# Antibody Fv mutations against a bacterial nucleotidyltransferase domain protein

The target was a bacterial polymerase beta nucleotidyltransferase domain-containing protein.

Target sequence: MPFGLSETTVRTIHTIFQQHPAIDQVIIYGSRAKGNYKQGSDIDLTLIGDALTHDDLLQIMHEINESSIPYLVDLSIFHDISDPAVREHIQRRGCVFYQKIT

Starting Fv, with heavy (HC) and light (LC) chains each numbered sequentially: VH: EVTLKESGPALVKPTQTLTLTCTFSGFSRSPSSVQIGWIRQPPGKALEWLANILSKDFEVYNPSLKNRLTISKDTSKNQVVLTMTNMDPVDTATYYCARITQRGFDVWGQGTMVTVSS VL: DIQMTQSPSSLSASVGDRVTITCLASEDISYALAWYQQKPGKAPKLLIYAASSLESGVPSRFSGSGSGTDYTLTISSLQPEDFATYYCQQLGLVEFTFGGGTKVEIK

Predicted complex (target, then binder):
């Protein structure tokens, strides 16, 4: 189970991402990427894509919140993250969660 | 369909800066979405990953070479550029660019041989 | 960063032999592992992704297995065109890392 998430949970989230062509990649970070998560830990995700907008973020967050997954998802766009420590953590310890199909 | 080609100097003197360009074509998607990595291979030695660029703001570098490497993407020219400072004879290698997908490096350029000698 | 230890560094085998190459990651990479084949003077070629999935056009004699930190490439019946150097690579982090390679030579 990658990142401690069921195949169904991963597929549900991936299906949402597939509907948004501005997403090039999604990186998982935080405890689930490190492997020190607890069963109820948040899913920390950041979106990669030069064409992503704040409206994209809001729409994706809405679709995730309307889904059946039993987790809180902390979602951001990487180029909007201002905290250098968070950016560095993602760039050094982030894992690929979703890749746009080519 | 998808092709990559490395270009740059074949000969570099020690201490000089190497600039390599990866030109990509045959993509059905926006050039801004193309993700590229650089890998080198000294003659007779193992592959060594250098850097990835996932977006203009998301560059990832080999920690042992981080101080010497800069990677950038120019989507208007369908190019990714790698710059490596302070070249030394031990940096003599074939340099490859490759496309990044969820599967890994699925398309590779032919490679370009760079010799560093005094 | 994740270190990849590949073994053996070289091996000699005959056509028809079963060949096994191992790759150890310093951290759990959860199947995020690729295998590449490289022939002299050529760029590497992707063989296997996601630890066990064959890339299109790769013969079924190649297989990948493993989990966690321990991964294996197997060639069930070695063919003349399989004499090459093989590399593993982790994709568990956005920092990619290759193993040291395994040169498969004709006995």
């Amino acid at each position: 189970m990658p990142f401690g998430l069921s195949e169904t949970t991963v597929r549900t989230i991936h299906t949402i991402f597939q509907q948004h062509p501005a997403i090039d990649q999604v990186i998982i970070y935080g405890s689930r990427a490190k492997g020190n998560y607890k069963q109820g830990s948040d899913i920390d995700l950041t979106l990669i894509g030069d064409a992503l907008t704040h409206d994209d973020l809001l729409q994706i967050m809405h679709e995730i919140n309307e889904s059946s997954i039993p987790y809180l998802v902390d979602l951001s766009i990487f180029h909007d993250i201002s905290d250098p420590a968070v950016r560095e953590h993602i760039q050094r310890r982030g894992c690929v969660f979703y890749q746009k199909i080519t | 369909e998808v092709t990559l080609k490395e270009s740059g100097p074949a000969l570099v003197k020690p201490t000089q800066t190497l600039t390599l360009t990866c030109t990509f074509s045959g993509f059905s998607r926006s050039p801004s979405s193309v993700q590229i990595g650089w890998i080198r291979q000294p003659p007779g030695k193992a592959l060594e990953w250098l850097a990835n660029i996932l977006s203009k703001d998301f560059e990832v570098y080999n920690p042992s070479l981080k101080n010497r490497l800069t990677i950038s993407k120019d989507t208007s020219k369908n190019q990714v550029v790698l710059t490596m400072t302070n070249m030394d004879p031990v940096d003599t290698a074939t340099y490859y660019c490759a496309r990044i997908t969820q599967r890994g490096f699925d398309v590779w350029g032919q490679g370009t041989m760079v010799t560093v000698s005094s | 960063d994740i270190q990849m230890t590949q073994s053996p560094s070289s091996l000699s085998a005959s056509v028809g032999d079963r060949v096994t190459i191992t790759c150890l990651a310093s951290e759990d990479i959860s199947y995020a592992l690729a295998w590449y084949q490289q022939k002299p003077g050529k760029a590497p070629k992707l063989l296997i992704y996601a630890a066990s999935s064959l890339e299109s056009g790769v013969p079924s004699r190649f297989s990948g297995s493993g989990s966690g930190t321990d991964y294996t490439l197997t060639i069930s019946s070695l063919q003349p065109e399989d004499f090459a150097t093989y590399y593993c690579q982790q994709l568990g982090l956005v920092e990619f890392t290759f193993g040291g390679g395994t040169k498969v030579e004709i006995k």

All structures and binding effects were computed rather than measured.

## The HC loops

The first mutant carried HC F58N in CDR-H2, where Phe58 lay against target Ile27, Ile48, Phe78, Ile90 and Gln91. Predicted affinity decreased sharply, and the starting Fv remained the template, the best design so far. Asn58 could not be placed reliably, but a small amide probably could not replace an aromatic ring on this largely hydrophobic patch.

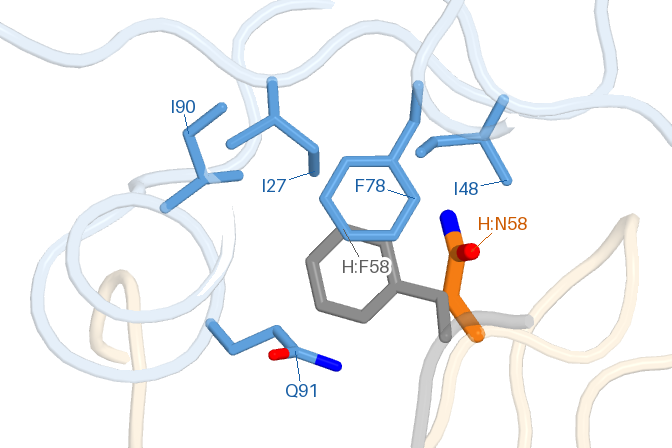
HC F58N overlaid on the template's pose, with the old side chain gray, the new one orange and target Ile27, Ile48, Phe78, Ile90 and Gln91 blue. Each close-up shows one of several predicted models, with close polar atoms joined by dashes; the text goes by what most predictions agree on, which may be fewer bonds.

HC K56H replaced a CDR-H2 lysine that shared a backbone hydrogen bond with target Asp50. The mutant was far inferior by the score and was dropped. It gave no dependable model of the complex, leaving the cause open.

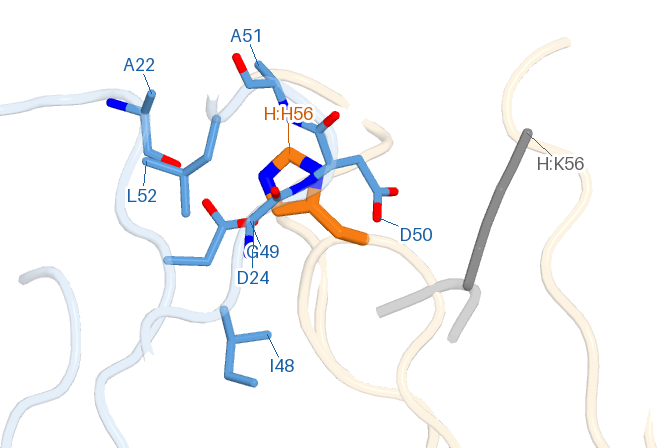
HC K56H overlaid on the template's pose, near target Asp24, Ile48, Gly49 and Asp50.

In CDR-H3, HC R99G was paired with HC T101N. Arg99 had no lasting target contact, while Thr101 grazed target Gln99 and Thr102. The pair underperformed in silico and was not kept. Its pose was uncertain; glycine may have loosened the loop, but neither mutation was tested alone.

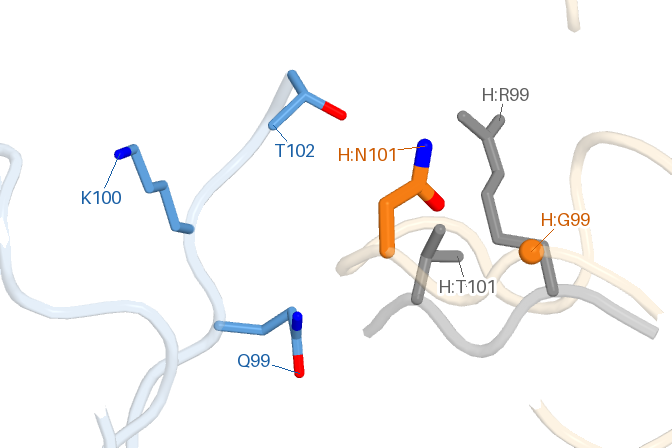
HC R99G and T101N with target Gln99, Lys100 and Thr102.

HC K56N put a short amide in place of the lysine bonded to target Asp50. This was expected to hurt binding badly, so Lys56 stayed. No trustworthy pose emerged to show why.

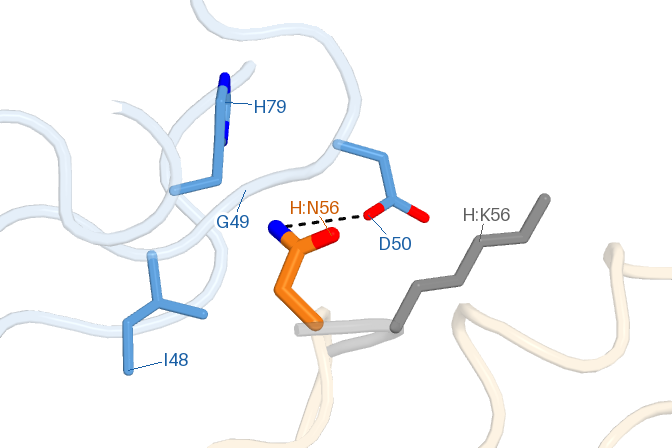
HC K56N with target Ile48, Gly49, Asp50 and His79.

HC R29L removed a CDR-H1 arginine that only brushed target Ile101 and Thr102. Predicted affinity increased, and this mutant became the template. Leu29 made no persistent contact, but nearby HC Ser33 gained a hydrogen bond to target Asp24, suggesting an indirect benefit through the way the loop settled.

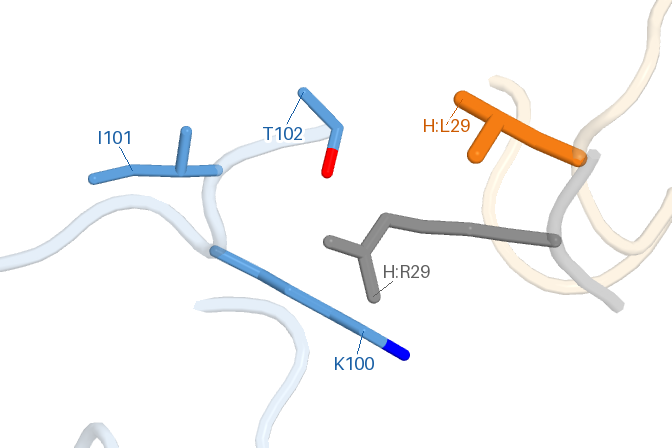
HC R29L with target Lys100, Ile101 and Thr102.

HC E59K reversed the charge of a CDR-H2 residue joined to target Gln91 by a backbone hydrogen bond. It underperformed heavily in silico and was discarded. The new contacts were unresolved, though a positive charge may have been unwelcome near target Arg92 and Arg93.

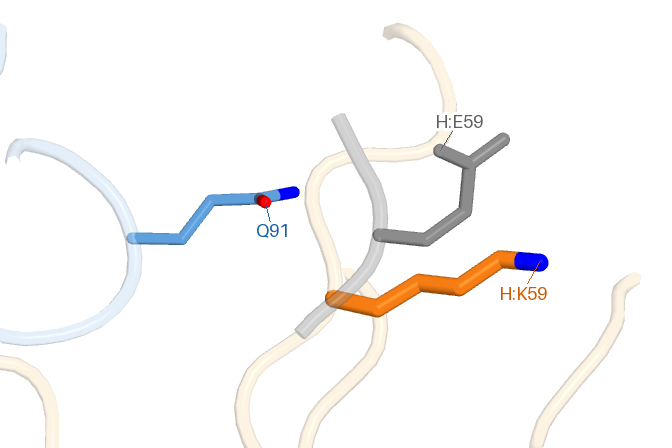
HC E59K beside target Gln91.

The next mutant combined the reversion HC L29R with HC Q102P in CDR-H3. Leu29 had no regular partner, and Gln102 only skimmed target Gln99. Predicted affinity was essentially unchanged, and the template stood. Pro102 rested against target Gln99, while Arg29 found no stable contact. The proline's packing may have offset the cost of restoring arginine.

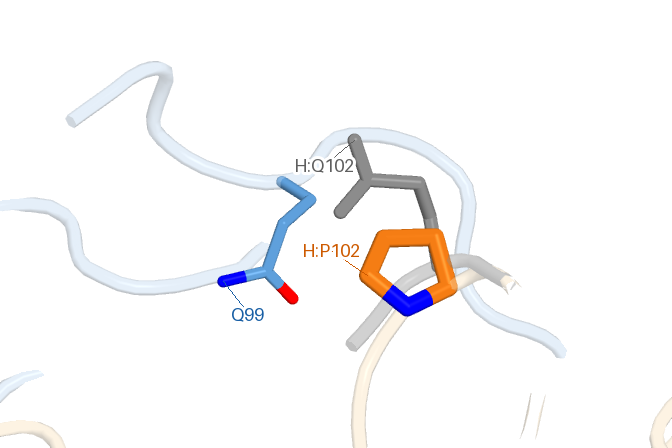
HC Q102P beside target Gln99.

## CDR-L3 and the neighboring HC loops

HC V60I came with LC L93W. HC Val60 made only glancing contact with target Gln91, whereas LC Leu93, in CDR-L3, leaned on target Arg93. By the score the pair was far inferior, and it was set aside. No reliable pose was found. The bulky indole may have crowded the target surface, although the HC mutation could also have contributed.

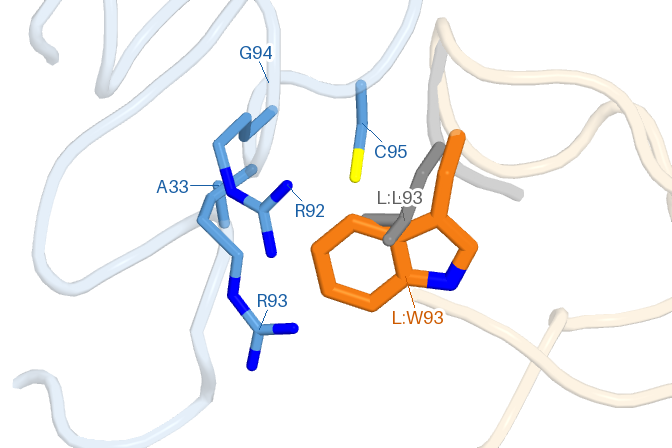
LC L93W with target Ala33, Arg92, Arg93, Gly94 and Cys95.

LC E95S shortened and neutralized a CDR-L3 glutamate that lay against target Arg92 and formed a salt bridge with it. The mutant outperformed the template in silico and replaced it. Ser95 only grazed target Gln91 and Arg92, so the contacts did not explain the gain. Possibly the salt bridge had not repaid the cost of stripping water from the carboxylate.

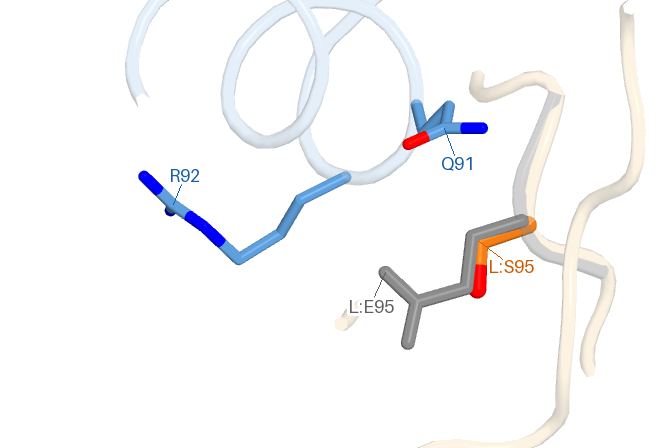
LC E95S with target Gln91 and Arg92.

HC S55F enlarged a CDR-H2 serine in light contact with target Ile48 and Asp50. A large decrease in predicted affinity followed, and serine was retained. The complex could not be modelled with confidence; there may have been too little room for a phenyl ring.

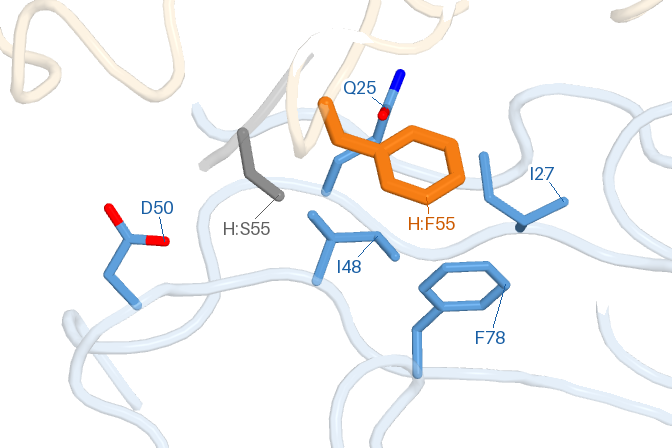
HC S55F with target Gln25, Ile27, Ile48, Asp50 and Phe78.

HC L29E and LC G92L were made together. In this template HC Leu29 rested on target Thr102, and LC Gly92 scarcely reached target Gly94 and Cys95. The pair was expected to help binding, and both mutations were carried forward. LC Leu92 packed against target Phe3 and Cys95 and formed a main-chain hydrogen bond with target Val96. HC Glu29 merely brushed target Thr102, while HC Gln102 gained contact with target Ile101. The added hydrophobic packing was a plausible cause, but the two mutations were not separated.

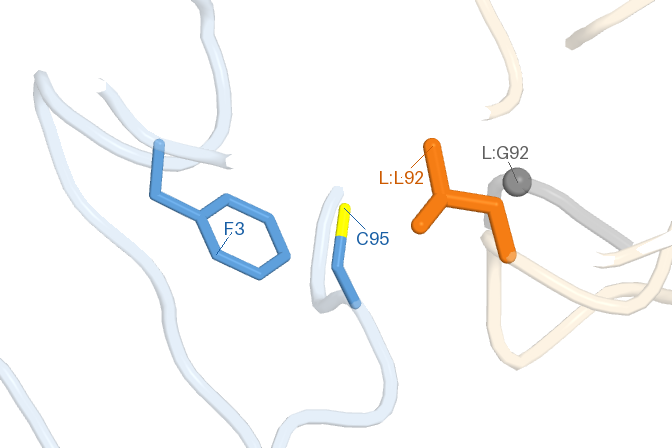
LC G92L with target Phe3 and Cys95.

## CDR-H2 and the surrounding contacts

HC K56P was combined with HC F105L. Lys56 still had its backbone hydrogen bond to target Asp50, and Phe105 in CDR-H3 had no consistent target contact. This mutant was superior by the score and became the template. Neither new residue engaged the target steadily, but other contacts shifted. HC Leu54 gained a backbone hydrogen bond to target Gln25, and HC Asp57 moved its packing from target His79 to Asp50. HC Ser32 and Ser33 lost their respective contacts with target Asp50 and Asp24. Proline may have fixed a loop shape that histidine and asparagine could not, though F105L might equally have mattered.

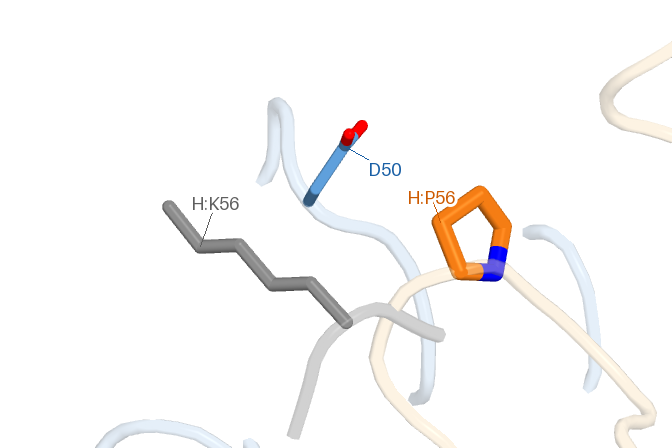
HC K56P near target Asp50.

HC L54I and LC E27D altered the leucine bonded to target Gln25 and a CDR-L1 glutamate that formed a salt bridge with target Arg93. The mutant roughly matched the template in silico and was not adopted. HC Ile54 lay against target Gln25 and Ile48, HC Ser32 and Pro56 met target Asp50, and HC Ser33 regained its bond to target Asp24. The shorter LC Asp27 lost the salt bridge, LC Leu93 left target Arg93, and HC Asp57 left target Asp50. Gains and losses apparently cancelled.

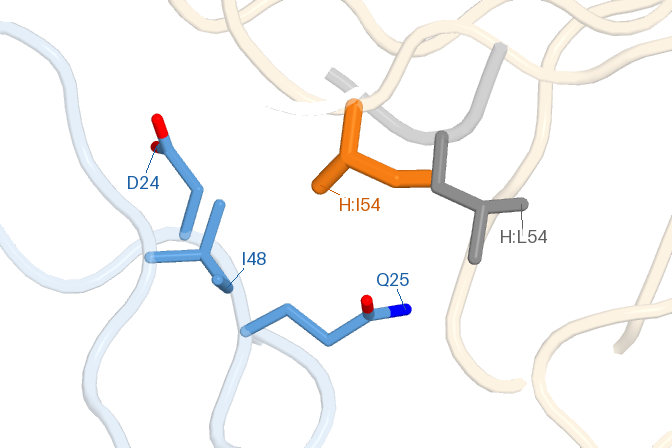
HC L54I with target Asp24, Gln25 and Ile48.

HC Q35N accompanied LC S95M. HC Gln35, in CDR-H1, was hydrogen-bonded to target Gln99, and LC Ser95 now sat against target Arg92. Predicted affinity decreased, so neither was kept. LC Met95 maintained the Arg92 contact, but HC Asn35 hardly reached target Gln25 and Gln99. HC Pro56 gained packing with target Asp24, Gly49 and Asp50, while HC Leu54 lost its bond to Gln25 and HC Asp57 its contact with Asp50. The shorter amide's lost hydrogen bond may have contributed, although methionine's share was unknown.

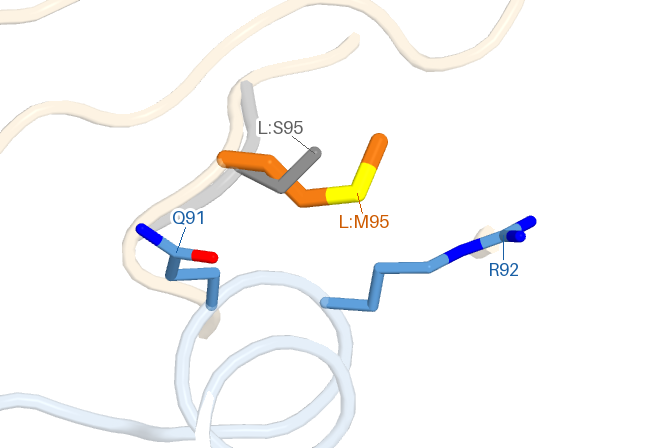
LC S95M with target Gln91 and Arg92.

Another mutant joined HC D57S to LC V94N. HC Asp57 touched target Asp50 and hydrogen-bonded to target His79. LC Val94 nestled against target Gln91, Gly94 and Cys95, with a main-chain hydrogen bond to that glycine. The pair was expected to hurt binding severely and was rejected. HC Ser57 only skimmed target Phe78, His79 and Arg87, and LC Asn94 traded the valine's contacts for a hydrogen bond to target Gln25. HC Leu54 lost its own bond to Gln25. New contacts from HC Ser33, Pro56 and Val60 seemingly could not compensate for disturbing both loops.

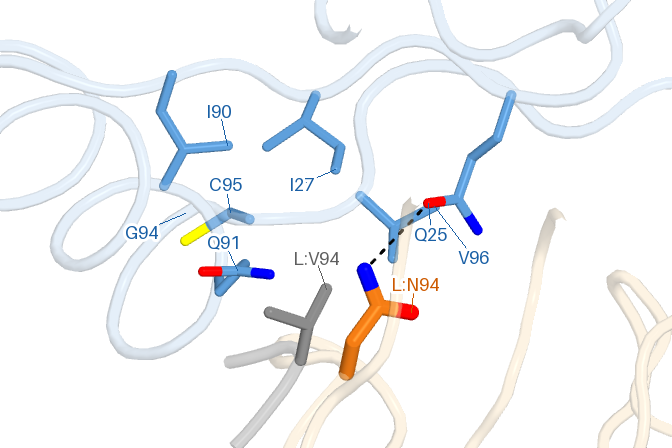
LC V94N with target Gln25, Ile27, Ile90, Gln91, Gly94, Cys95 and Val96.

HC V60T introduced a hydroxyl where valine lightly touched target Gln91. By the score it was about level with the template, which was retained. Thr60 fitted more closely against Gln91, but the similarly shaped side chain probably changed too little to matter.

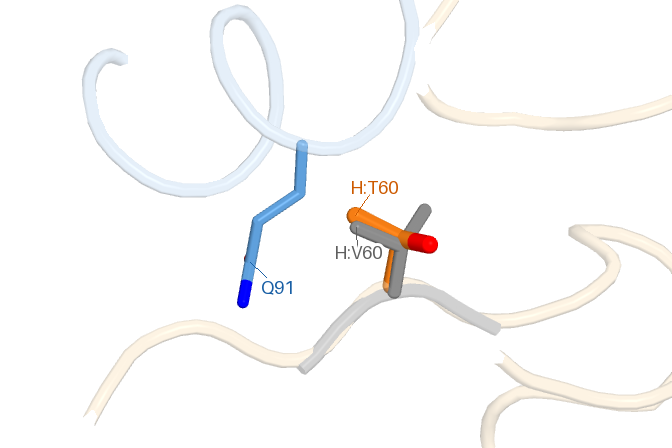
HC V60T beside target Gln91.

## The whole interface

The best design was the template established by HC K56P and F105L, which also carried HC R29E, LC G92L and LC E95S relative to the start. It far outperformed the starting Fv in silico, and its interface was modelled with confidence.

Final sequence: VH: EVTLKESGPALVKPTQTLTLTCTFSGFSESPSSVQIGWIRQPPGKALEWLANILSPDFEVYNPSLKNRLTISKDTSKNQVVLTMTNMDPVDTATYYCARITQRGLDVWGQGTMVTVSS VL: DIQMTQSPSSLSASVGDRVTITCLASEDISYALAWYQQKPGKAPKLLIYAASSLESGVPSRFSGSGSGTDYTLTISSLQPEDFATYYCQQLLLVSFTFGGGTKVEIK

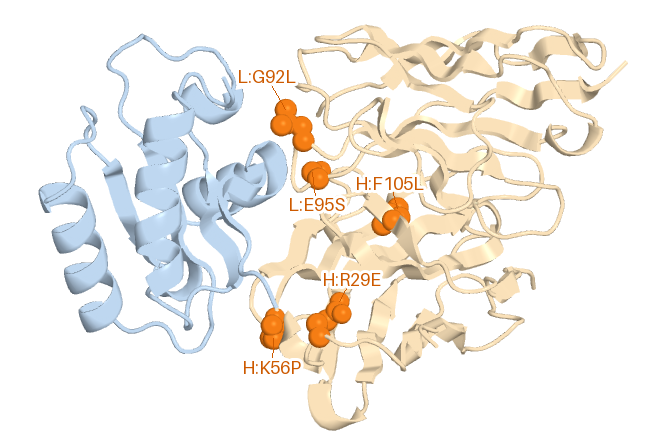
The final complex, with the target pale blue, the Fv pale orange and side chains that differ from the start as orange spheres.

The predictions favored an interface carried by CDR-H2 and CDR-L3. An aromatic HC Phe58 covered target Ile27, Ile48, Phe78 and Ile90, while aliphatic LC Leu92, Leu93 and Val94 lined the target segment from Gln91 to Cys95. Around them, HC Gln35, Leu54, Asp57 and Glu59 hydrogen-bonded to target Gln99, Gln25, His79 and Gln91, respectively. Acidic LC Asp1 and Glu27 paired with target Arg92 and Arg93, and framework HC Lys66 with target Glu88.

The models also preferred a small residue at HC 55, serine over glutamate at LC 95, and replacement of HC Arg29. Proline at HC 56 was supported only together with HC Leu105. They argued against asparagine at HC 58, phenylalanine at HC 55, histidine or asparagine at HC 56, and lysine at HC 59. Less certainly, because these came in pairs, they disfavored tryptophan at LC 93, a polar residue at LC 94, and shorter side chains at HC 35 and 57.